A tyrosine on a strand of the target, beside a methionine and a tryptophan, is the landmark of this site, which also takes in neighbouring helices and loops. The target is an integrase DNA-binding domain-containing protein from Burkholderiaceae, and the binder is a helical minibinder of 69 residues. Every structure and effect described here is a prediction, with no binding measurements behind it.

Target sequence: MAGSLWWLLGTVEILLPHEMMETARKPLSDLVIAAAMSRTKIWRMYDSKGLILEIHPSGGKYWRFKYRFGGKEKRLSLGVFPDVKVCEARERRDQARKLLAGGSDPGELRKEERAAQLEQRARQDAAMRFTLDNDGALSLRIGTRRLSLTAAETAELRTFLDATRAVTPRF

Starting binder: GMSPEERRKARIRAQIRILKMIIKELEEQLKGLENHPDAGGIYKDNIEYLRELIAALKKKIKALEKELQ

This is the structural model for those sequences.
Amino acid sequence: MAGSLWWLLGTVEILLPHEMMETARKPLSDLVIAAAMSRTKIWRMYDSKGLILEIHPSGGKYWRFKYRFGGKEKRLSLGVFPDVKVCEARERRDQARKLLAGGSDPGELRKEERAAQLEQRARQDAAMRFTLDNDGALSLRIGTRRLSLTAAETAELRTFLDATRAVTPRF
Amino acid sequence: GMSPEERRKARIRAQIRILKMIIKELEEQLKGLENHPDAGGIYKDNIEYLRELIAALKKKIKALEKELQ
């Protein structure tokens, strides 16, 4: 589609000459990537050291790091162009390579880190929604409304919840 | 002074100069990749894309040159 080249002219008019010369020396540059058009199937361009740009039919441009760990081939997402430009993608690739060289699976470490962050946010959200005072009285925040129970009402709620434990989801 | 039409043509000429500079740099990058041992492998799609991009930029220059006349 000829329409994608209009943005290129705008980009070119504001680029510094030194930035243009540096991009010509490497397999990928922000200019070359920004000009890339989607195709009917996913297509890829290679930078170096396992860094790949995937261009999806929807127009999305996704950074991947392709590596091997424990005899298995794996891919790690490093972000989305243009939010993550080529220089930052290379930095993230290098960080993942450093972990790999140290014997760690960078994909599993990110998975563990995200799980820990989600657990921490759930604890913080619960603490903001539920409070228990010195006397054992529970306060609830539901949307913009606040509901307060007496200590006796809280004890009754506990008895009910304990008695109905089998109907709550595990985990 | 410079008329609106003269300003428009000056801008078009500047755009053509910039596009020619970009094409020169892309042609040098393409030559380097074509000579790379992995030209038929991992860089195959990069090379094909660079060829397409260079051709599109040359076509754009021709369109801009027509606007000067």

Each round modifies the template, the best design so far, and is compared with it.

The first round puts asparagine in place of Gly32, in the binder's first helix, and arginine in place of Ile42, in its loop. The variant shows improved predicted binding and becomes the template. Glycine makes no steady contact, whereas Asn32 hydrogen-bonds to the backbone of target Ala24. Arg42 lies against target Tyr46, as isoleucine does, and adds a hydrogen bond to it. Either new bond could help, but their contributions cannot be separated.

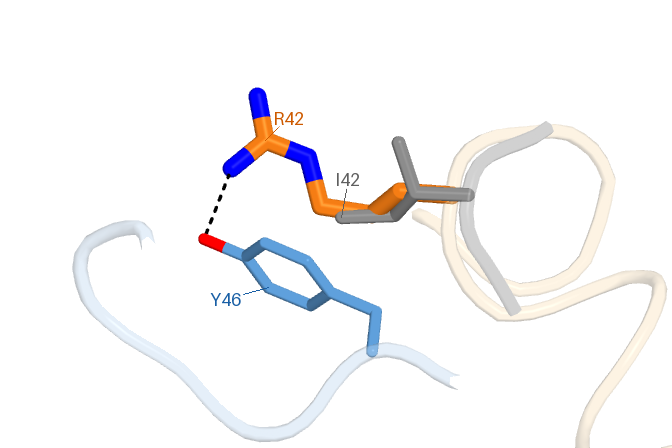
Arginine in place of Ile42 beside target Tyr46, with the old side chain gray, the new one orange and the target blue. Here and below, any dashes link polar atoms that lie close in one sampled model; the discussion ignores those that don't recur across predictions.

With tryptophan in place of Tyr43, in the second helix, predicted binding is much worse. Both rings rest on target Pro27 and Tyr46, but only tyrosine hydrogen-bonds to the backbone of target Asp47. Tryptophan is bulkier and has no hydroxyl, so the likely lesson is that aromatic packing alone is not enough here.

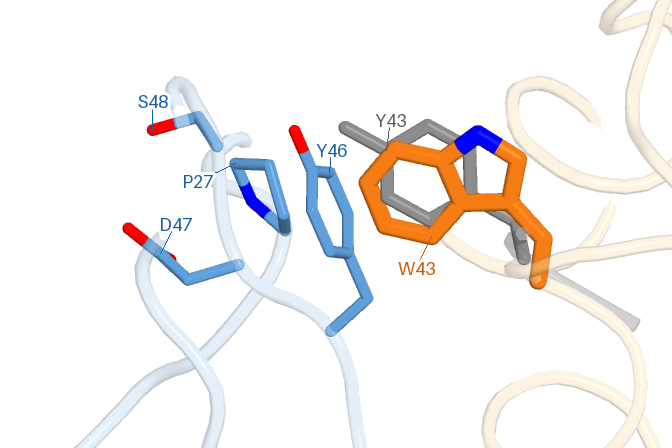
Tryptophan in place of Tyr43, with target Pro27, Tyr46, Asp47 and Ser48.

Threonine in place of Met21, in the first helix, leaves the modelled interaction about as strong as the template's. The shorter side chain loses its hold on target Met20, but binder Ile22 picks up that residue, which may compensate. Without a gain, the template stays.

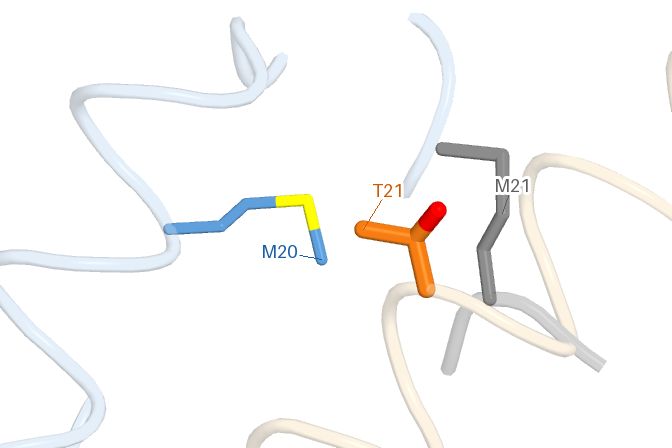
Threonine in place of Met21, near target Met20.

Next come valine in place of Arg42 and tyrosine in place of Leu53, in the second helix. This variant shows reduced predicted binding. Valine still touches target Tyr46 but cannot hydrogen-bond to it. Tyr53 keeps leucine's contact with target Ala35, while nearby binder Leu50 comes away from target Val32. The missing bond, crowding by the larger ring, or both could be responsible.

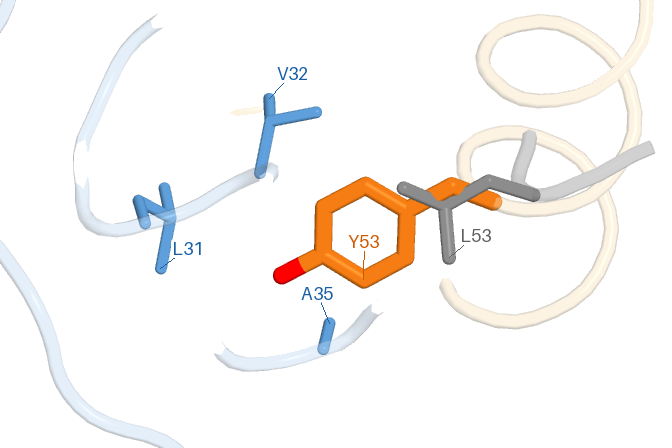
Tyrosine in place of Leu53, with target Leu31, Val32 and Ala35.

With serine in place of Glu25, in the first helix, and glutamine in place of Asn46, in the second, computed binding is worse. Ser25 trades packing on target Met20 for a hydrogen bond to its backbone. Gln46 preserves asparagine's contact with target Met45 and bond to the Tyr46 backbone, and also bonds to the Pro27 backbone. However, binder Arg42 loses its bond to target Tyr46, and binder Glu52 its salt bridge to target Arg39. Local gains can evidently come with costs elsewhere.

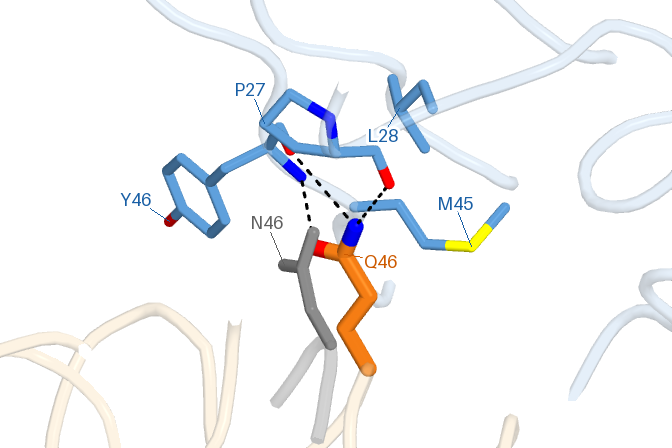
Glutamine in place of Asn46, with target Pro27, Leu28, Met45 and Tyr46.

Tryptophan in place of Tyr43 is now paired with isoleucine in place of Ala56, in the second helix. The predicted interaction loses a great deal of strength, and the binder has no reliable placement on the target. Ala56 has no steady contact to lose, and tryptophan is already damaging alone, so little can be concluded about isoleucine.

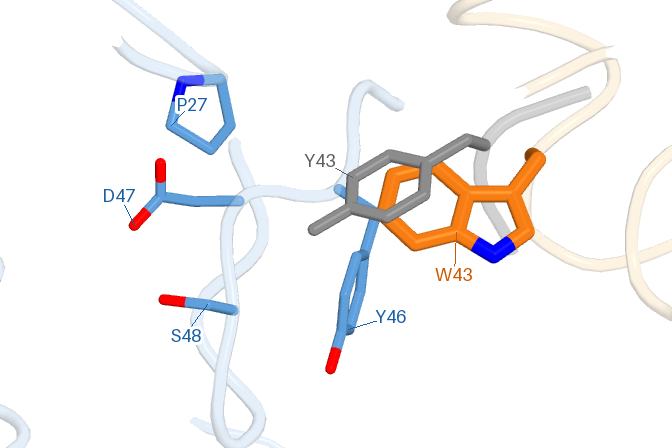
Tryptophan in place of Tyr43, shown with target Pro27, Tyr46, Asp47 and Ser48.

The variant with leucine in place of Ile18, in the first helix, and proline in place of Ala56 shows sharply reduced predicted binding. Leucine meets the same target residues as isoleucine, Val12 and Glu13, and proline even gains contact with target Leu5. These contacts do not explain the drop. Proline lacks the backbone NH that helical hydrogen bonding needs, making it the likelier culprit, though it is not tested alone.

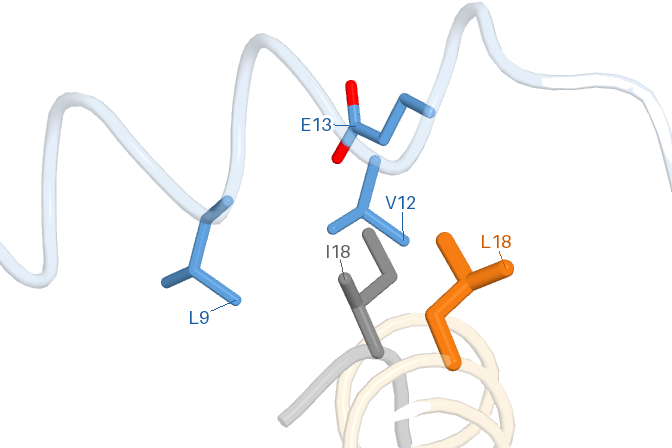
Leucine in place of Ile18, with target Leu9, Val12 and Glu13.

With arginine in place of Lys60, late in the second helix, predicted binding is essentially unaffected. Lysine leans on target Trp6, while arginine keeps the charge but finds no lasting partner. That contact appears to contribute little, and lysine stays.

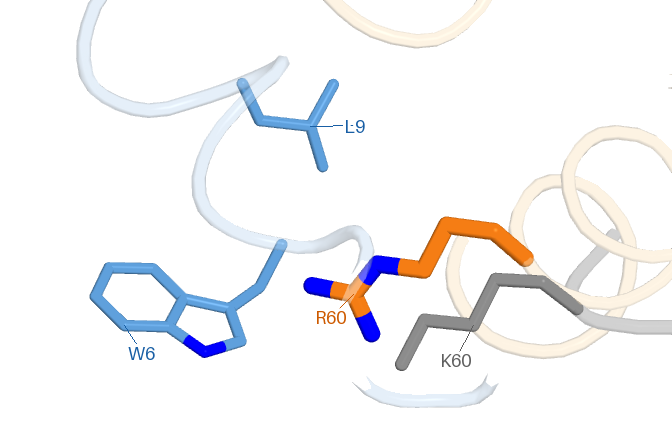
Arginine in place of Lys60, near target Trp6 and Leu9.

Phenylalanine in place of Leu33, in the first helix, greatly weakens the modelled interaction. Leucine sits against target Pro27, whereas the variant yields no trustworthy bound arrangement. Both side chains are hydrophobic, so the rigid, larger ring may simply not fit.

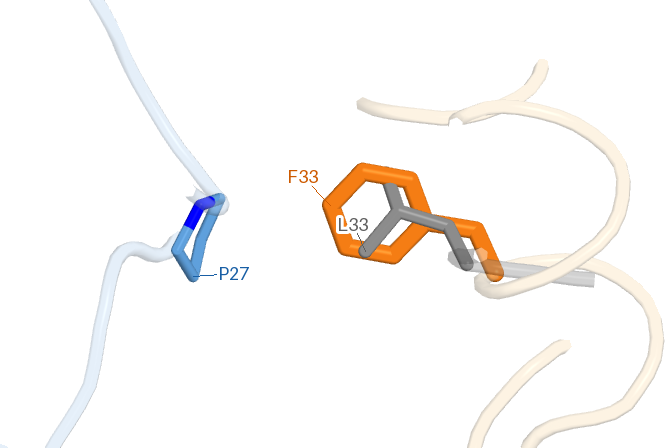
Phenylalanine in place of Leu33, with target Pro27.

The variant with histidine in place of Tyr49, in the second helix, shows improved predicted binding and becomes the template. Tyrosine hydrogen-bonds to the backbone of target Val32, Ala35 and Ala36. Histidine retains only the Val32 bond and nestles against target Ala35, Ala36, Trp43 and Met45. Meanwhile, binder Asp45 gains a salt bridge to target Arg39 and contact with Trp43. The smaller ring may let its neighbour settle closer, outweighing the lost bonds.

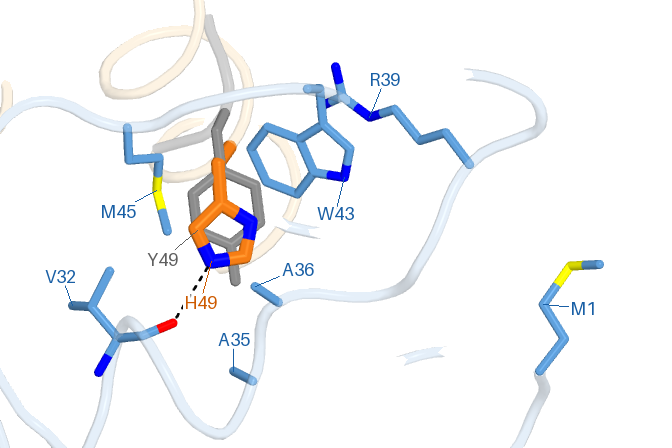
Histidine in place of Tyr49, among target Val32, Ala35, Ala36, Arg39, Trp43 and Met45.

With methionine in place of Asn46, computed binding is far worse, and the binder's position becomes uncertain. Asparagine touches target Met45 and hydrogen-bonds to the backbone of Tyr46, a bond methionine has no amide to reproduce. Taken with the glutamine variant, this suggests a preference for a short polar side chain.

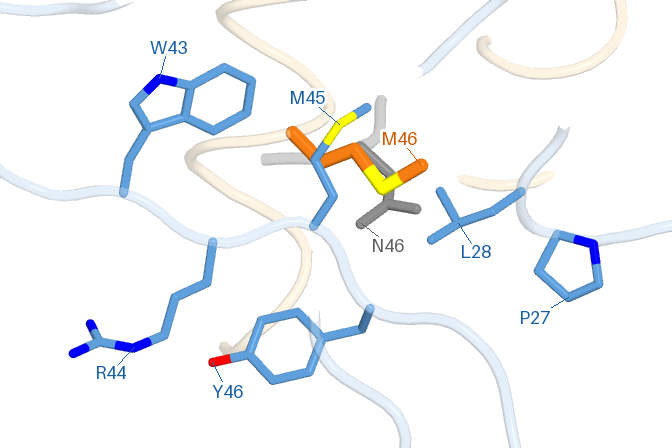
Methionine in place of Asn46, with target Pro27, Trp43, Met45 and Tyr46.

Tyrosine in place of Lys60 keeps the predicted interaction at about the template's strength and is not adopted. The ring covers target Trp6 and Leu9, as lysine does in this template. As with arginine, the position seems tolerant.

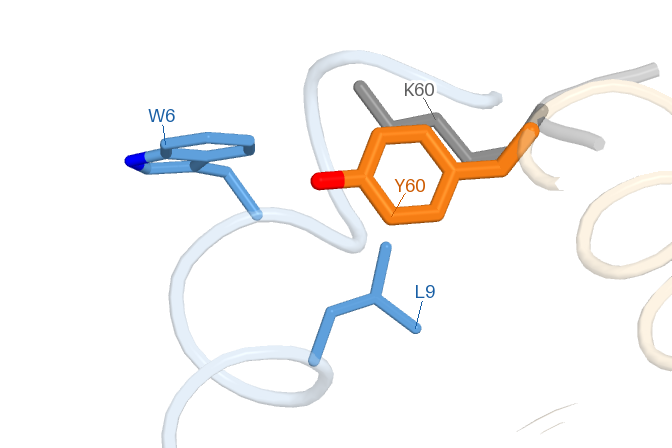
Tyrosine in place of Lys60, beside target Trp6 and Leu9.

The variant with threonine in place of Leu57, in the second helix, shows roughly unchanged predicted binding. Leucine rests on target Leu5, while threonine only grazes Leu5 and Leu8. Binder Lys60 now reaches Leu5, and binder Gln15 meets target Leu9, perhaps offsetting the loss. Leucine is retained.

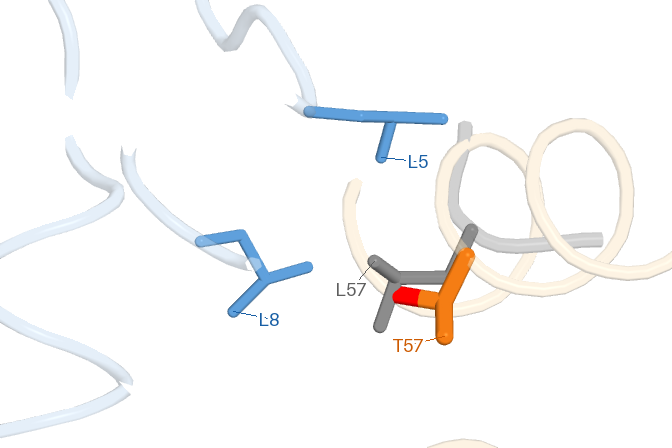
Threonine in place of Leu57, near target Leu5 and Leu8.

With aspartate in place of Glu25 and valine in place of Leu57, modelled binding is about the same, so the template stands. The shorter acid still contacts target Met20 and Ala24. Valine, like threonine, merely brushes target Leu5 and Leu8, again suggesting that close packing at position 57 is dispensable.

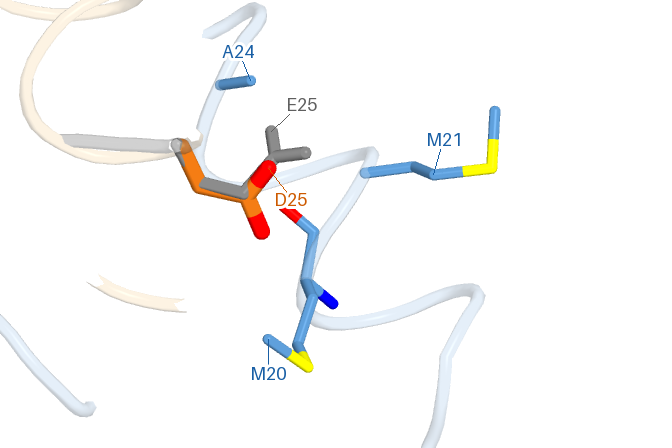
Aspartate in place of Glu25, with target Met20, Met21 and Ala24.

Arginine in place of Glu28, in the first helix, together with glutamine in place of Leu53, weakens the predicted interaction. Glu28 hardly reaches target Ala24, and arginine makes no steady contact. Leu53 here spans target Leu5, Val32 and Ala35, but glutamine keeps only Ala35. A polar amide on this hydrophobic patch is the more plausible cause, although the charge reversal could also matter.

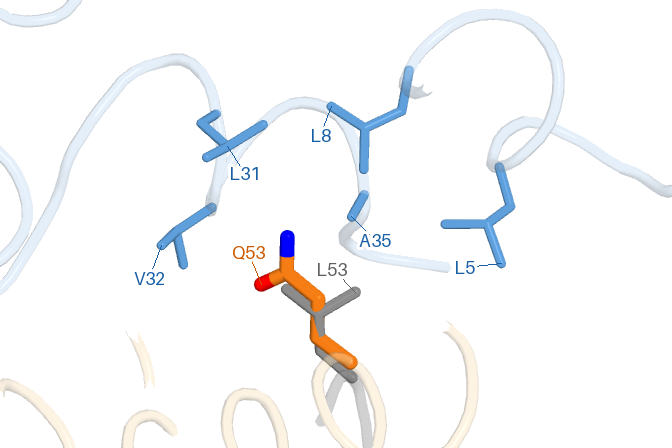
Glutamine in place of Leu53, with target Leu5, Leu31, Val32 and Ala35.

The variant with histidine in place of Glu25 and valine in place of Gln29, both in the first helix, shows improved predicted binding and becomes the template. His25 stays on target Met20 but leaves Ala24. Val29 gives up glutamine's hydrogen bonds to the backbone of target Lys26 and Pro27, and packs against Ala24 and Pro27 instead. These nonpolar side chains may suit valine, and an uncharged neighbour for Met20 may help, but neither substitution is isolated.

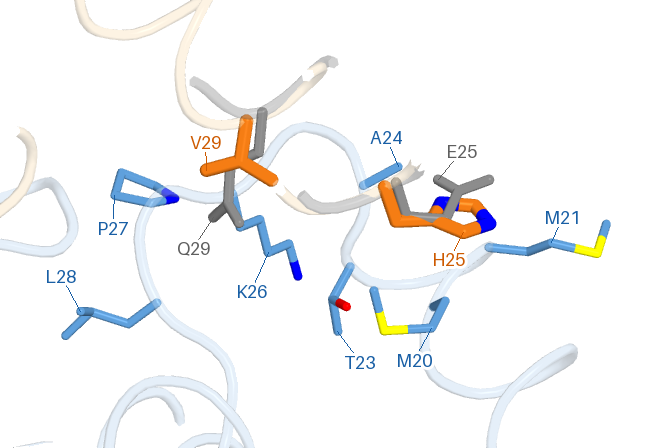
Valine in place of Gln29 and histidine in place of Glu25, with target Met20, Ala24, Lys26 and Pro27.

This template is the best design overall, with a confidently modelled interface and far better predicted binding than the start. It carries His25, Val29, Asn32, Arg42 and His49.

Final binder: GMSPEERRKARIRAQIRILKMIIKHLEEVLKNLENHPDAGGRYKDNIEHLRELIAALKKKIKALEKELQ

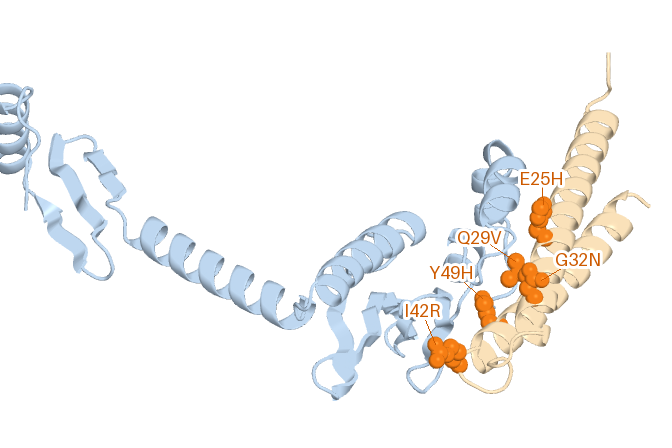
The whole final complex, with the target pale blue, the binder pale orange and side chains that differ from the start as orange spheres.

The predictions favor a binder that meets the target's strand with well-fitted hydrogen-bonding side chains: Tyr43 for the backbone of target Asp47, and Asn46 for that of target Tyr46. They favor histidine over tyrosine at position 49, with binder Asp45 pairing with target Arg39. Around these, they favor moderately sized hydrophobic residues, with Leu33 on target Pro27 and probably Leu53 on target Ala35. His25 with Val29, and Asn32 with Arg42, are supported only as pairs, and the hydrogen bonds first made by the latter pair are not evident in the final model.

Binder positions 21, 57 and 60 appear tolerant of the substitutions tried. The predictions argue against larger rings at 33 and 43 and methionine at 46. Less certainly, they disfavor glutamine at 46, tyrosine or glutamine at 53, and proline within the second helix.